# Mutations in a minibinder against YwnH

The target is the putative phosphinothricin acetyltransferase YwnH from Rhodobacterales.

Target sequence: MSKLSIRPGASADIRQVADLLNEIIAAGGTTALTEPMTRDALEGWLFDNADRSTWHVAIDDTGEMLGFQWIGIWPELPPEACDIGTFVKTGRSGLGIGSALFEATKQAAIDLGYDWINANIRADNSGGLAYYQSRGFRDWGQLDNIELADGTKVNKTLKRYDLKD

Starting minibinder: MKEVVTMKEFFEVLKELKEKKLDPMTMFMIYYSFKRYIKNKKLENKEFVYMGFRAIPLDPKKIKFKIVDLETGKSVEVQLKN

Co-folded model of the target and the binder:
């Protein structure tokens, strides 16, 4: 229905990113984050490593942010891999937003020189597991008994998308 | 004294202080929250409490702190300079 625009994120988008991310955190059950992300942390996350990271936003024709997706360096991955984070507005899942974001993100990962993309997903986040599987990610590992900031313990499923055949 | 110059080294410090497996995104958030909070609030030479840690300045020129985990009571000395 509404026209969807995918573009690189910019500093002007930070307010809507913060609102969207913290909405998802408050709803719970998907992201590993259990406390609100501060502006300081968000700015560091999205801007401090721009030479090895990028992020895209999905904007509708009213200017509302419907989602964003980030890739970048992750300390516990080898240097040829990036990590991915996908955040879609509550109630808008299943409308092709995540698919549109991933097409841009996949090309950006190639352009940044990565060999593969890692997704680190709560094992109880069935929607997230299905999303990455539908994009062509395959399982490669798991982490057990991981504690979140609020003390909750979860298992993690590790999936990967290979950019080089 | 541990010198923390990378995010990976900071993750190892957090694992030591907390004495448990932490979610990598949580450790990532703590790292950037601390780094940016100190810079944006100009806390290089000030003691503060943030995110369950007490930070006691040791050398503001190097952004060096003693970090005390208020839950476990463990502490390490860290330098957060790039």

All structures and changes in binding below are computationally predicted, not measured.

## The end of binder helix 1 and the following loop

The first mutant changes K to R at position 21 and scores level with the starting design, which remains the reference. Either side chain leaves this loop residue packed against target I146 and hydrogen bonded, backbone to backbone, with target E147.

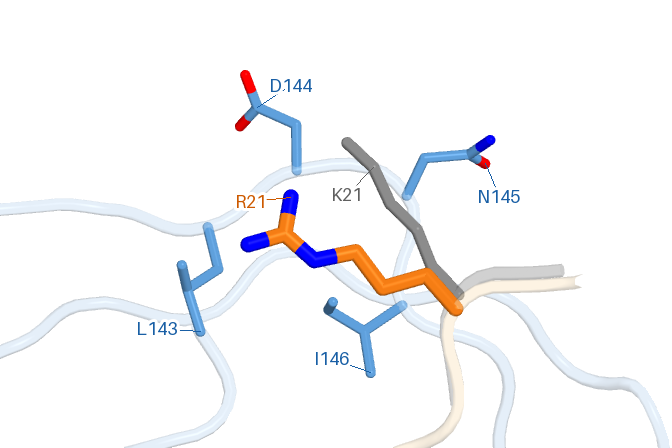
K to R at position 21 beside target N145 and I146, with the old side chain gray, the new one orange and target residues blue. These views use one predicted model apiece and draw its polar contacts as dashes; the text counts only contacts that most of the models share.

K to R at position 18, in helix 1, is predicted to strengthen binding greatly. The lysine has no lasting target contact, whereas the arginine forms a salt bridge with target E147, probably helped by its longer reach and broad charged tip. This mutant becomes the reference.

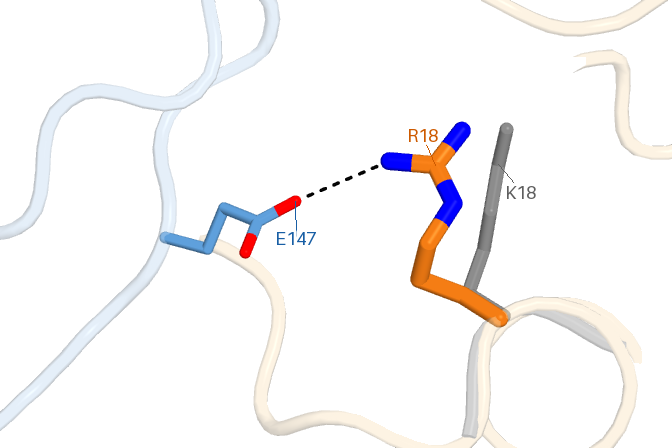
K to R at position 18, with target E147.

## The loop and binder helix 2

A triple mutant, K to F at position 8, D to W at 23 and F to E at 28, is strongly disfavored by the calculation. No reliable bound arrangement emerges. In the reference, binder K8 touches target P75, F28 lies against target W45, W70 and W74, and D23 forms a salt bridge with target K156. Losing that bridge or putting an acid among tryptophans could each be costly.

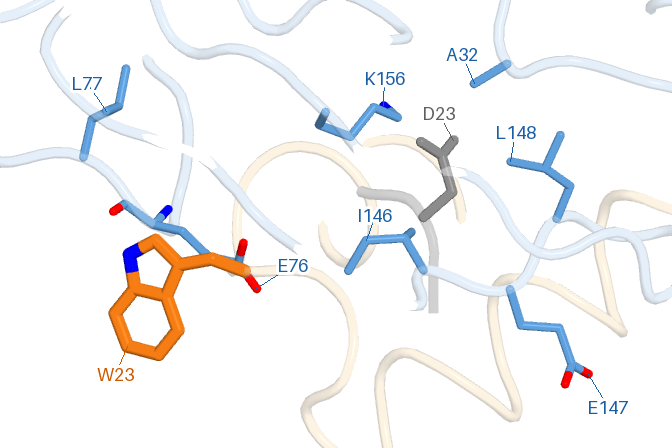
D to W at position 23, overlaid on the earlier design's pose, near target A32, L148 and K156.

Combining L to F at position 22, D to G at 23 and R to Y at 36 is expected to hurt. Residue 22 stays peripheral. Glycine gives up the aspartate's packing on target A32 and L148, its backbone bond to E147 and its bridge to K156. Tyrosine loses the salt bridges to target E43 and D48, and binder R18 also parts from target E147. The blame cannot be assigned to one mutation.

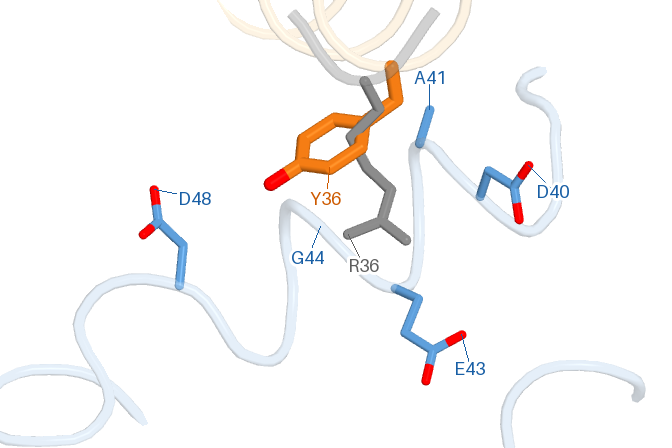
R to Y at position 36, with target D40, E43, G44 and D48.

F to M at position 28 with E to K at 71 scores above the reference and replaces it. Methionine keeps contact only with target W74, while the charge reversal in a binder loop turns repulsion from target E147 into a salt bridge. That bridge is the likelier benefit, although the mutations are not tested separately.

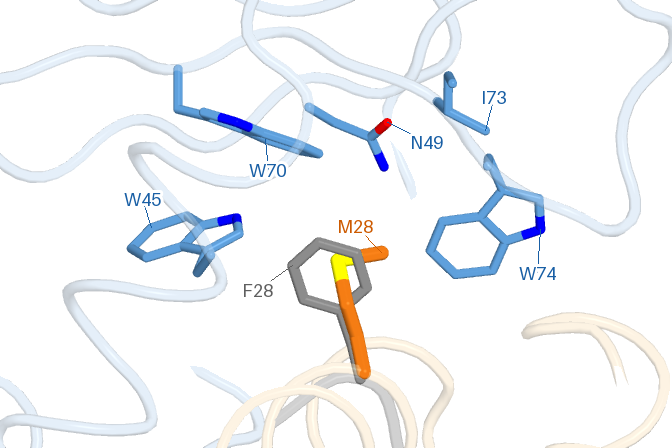
F to M at position 28, with target W45, W70 and W74.

R to M at position 36 together with Y to S at 50 is predicted to stabilize the complex, and both are kept. Methionine still rests on target D40 and G44 but drops the bridges to E43 and D48. Serine, in strand 1, gives up tyrosine's contacts with target P36 and T38. These losses do not explain the gain, though binder Y32 now hydrogen bonds to target D48 and binder M29 reaches target L33.

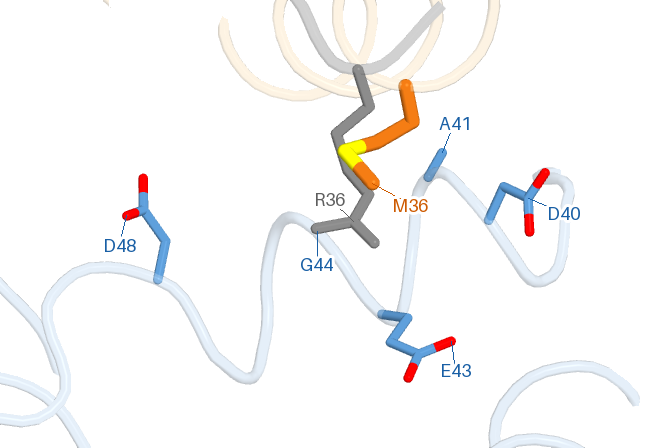
R to M at position 36, with target D40, E43, G44 and D48.

The next mutant, K to R at position 15, M to K at 28 and S to T at 33, is favored by the calculation and becomes the reference. Arginine preserves the salt bridge to target E76, lysine lies against target W45 and W74 as methionine does in the preceding design, and threonine only grazes target A41. Lysine may add a cation–aromatic attraction, and binder S50 gains a hydrogen bond to target E35, but no single cause is isolated.

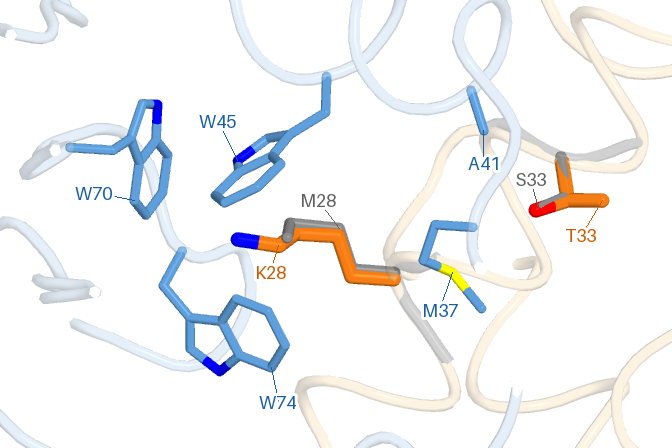
M to K at position 28 and S to T at 33, with target M37, A41, W45 and W74.

Y to E at position 32 is predicted to weaken binding. The tyrosine covers target A41, G44, W45 and D48 and hydrogen bonds to D48. Glutamate retains part of the packing, but loses the bond and sets a negative charge beside D48, a plausible source of repulsion.

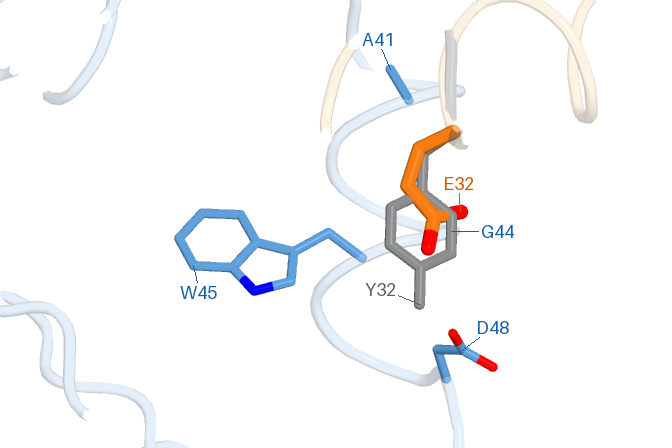
Y to E at position 32, with target A41, G44, W45 and D48.

## Around target E147 and the tryptophans

K to G at position 21 with N to R at 40 leaves predicted binding about the same. Glycine loses the hold on target I146 and E147, while arginine replaces a hydrogen bond to target D40 with salt bridges to D40 and E43. Loss and gain may cancel, and neither mutation is kept.

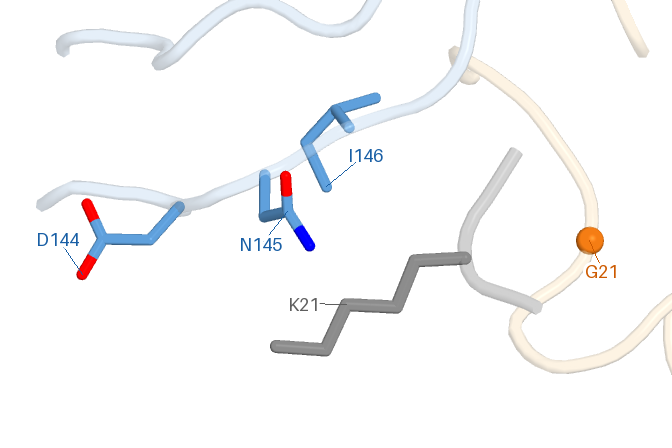
K to G at position 21, with target D144, N145 and I146.

K to N at position 28 scores alongside the reference, which stands. The shorter, neutral side chain leaves target W45 but still touches W74, suggesting that lysine's charge contributes little here.

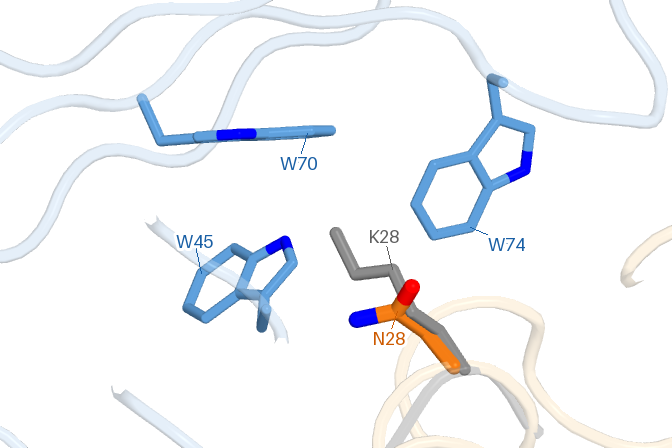
K to N at position 28, with target W45, W70 and W74.

L to Q at position 22 plus T to Y at 33 is predicted to destabilize the complex. Glutamine, like leucine, only brushes target I146 and E147. Tyrosine adds packing on target T38 and A41, but binder S50 loses its bond to target E35. The ring may disturb that neighborhood, or the loop may need its leucine.

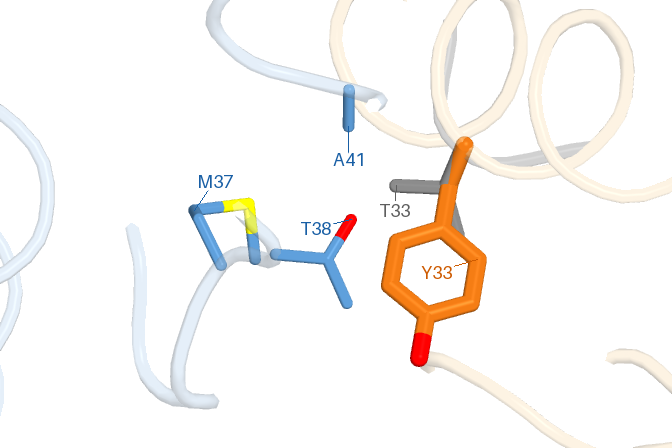
T to Y at position 33, with target M37, T38 and A41.

K to V at position 20 with K to Y at 28 is neither favored nor disfavored, and is not adopted. Valine removes a positive charge near target K153 and rests on target E147, while tyrosine adds target W70 to the contacts with W45 and W74. The extra packing brings no predicted benefit.

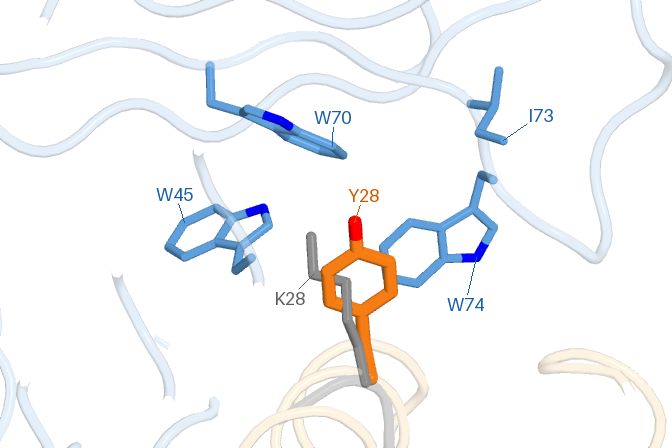
K to Y at position 28, with target W45, W70 and W74.

E to K at position 12 and K to R at 71 are together expected to make little difference, so the reference stays. Lysine removes a like charge near target E76 without finding a stable partner. Arginine keeps the bridge to target E147 and adds a hydrogen bond to the A149 backbone, while binder S50 loses its bond to target E35.

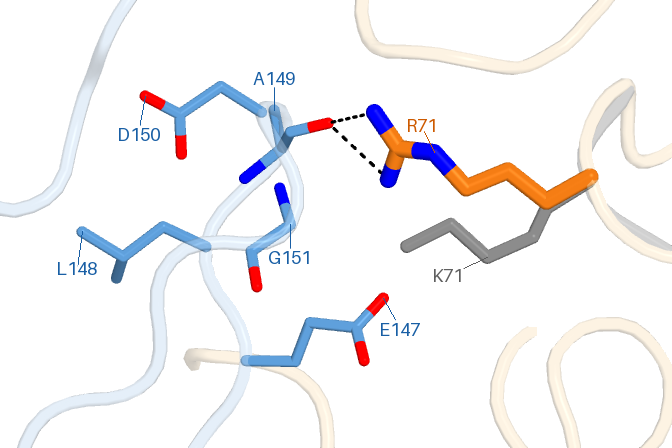
K to R at position 71, with target E147 and A149.

F to L at position 11 with K to N at 21 also scores level and is set aside. Leucine covers target W74 and P75 as phenylalanine does, and asparagine preserves the I146 packing and E147 backbone bond.

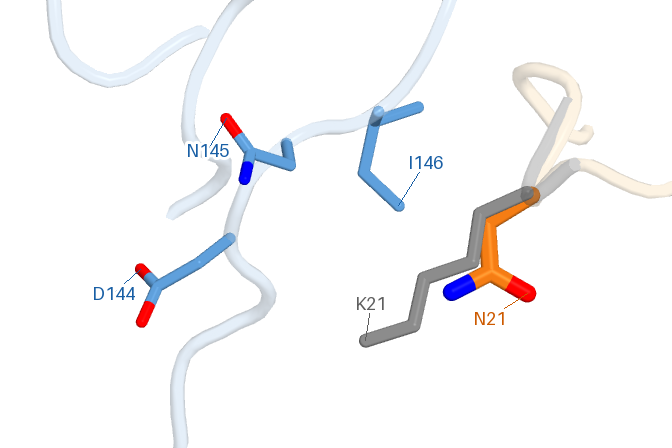
K to N at position 21, with target N145 and I146.

## Helix 2 and the loop before it

Y to N at position 32 is disfavored by the calculation. Asparagine touches target A41 and W45 but no longer reaches G44 or D48. Since both a neutral and an acidic replacement score below the reference, tyrosine's bulk and hydrogen bond probably matter beyond simply avoiding repulsion.

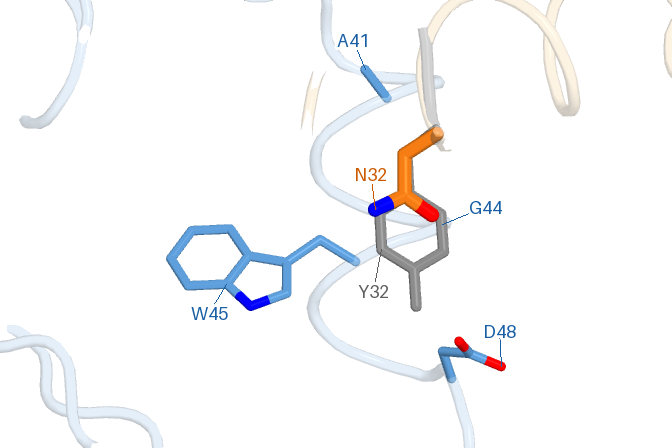
Y to N at position 32, with target A41, G44, W45 and D48.

L to K at position 22 with K to V at 28 scores far below the reference. Residue 22 remains marginal to the interface, and valine touches target W74 but not W45. Binder M29 also loses target A41, and S50 its bond to E35. Asparagine at 28 loses W45 without penalty, so that loss seems insufficient. Valine's poor fit to helices, or a structural role for L22, may contribute.

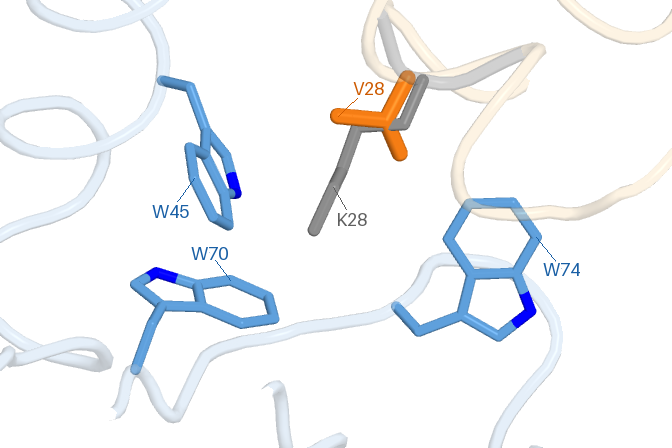
K to V at position 28, with target W45, W70 and W74.

## What the target favors

The best design is the seventh mutant, which scores far above the start. It carries R15, R18, K28, T33, M36, S50 and K71.

Final sequence: MKEVVTMKEFFEVLRELREKKLDPMTMKMIYYTFKMYIKNKKLENKEFVSMGFRAIPLDPKKIKFKIVDLKTGKSVEVQLKN

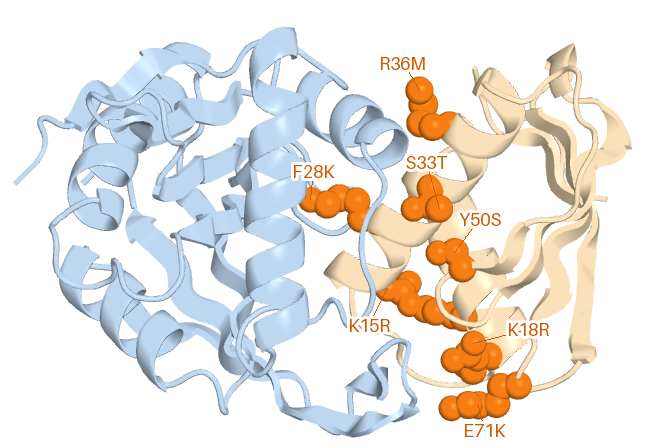
The final complex, with the target pale blue, the binder pale orange and side chains that differ from the start as orange spheres.

The predictions favor positive charge around target E147, most clearly binder R18, supported by K or R at 71. They also favor tyrosine at binder position 32, spanning the target surface from A41 to D48. In the modelled interface, binder R15 pairs with target E76 and D23 with target K156. Binder M7, F11 (or leucine), P24, M25 and M29 provide nonpolar cover for target L33, M37, W45, W74 and P75.

Binder position 21 tolerates varied side chains, position 28 accepts M, K, N or Y, and position 36 needs no charge in the favored combination. The calculations argue against glutamate or asparagine at 32. Replacing L22 or D23, or introducing E or V at 28 or Y at 33 or 36, also looks risky, although each appears only alongside other mutations.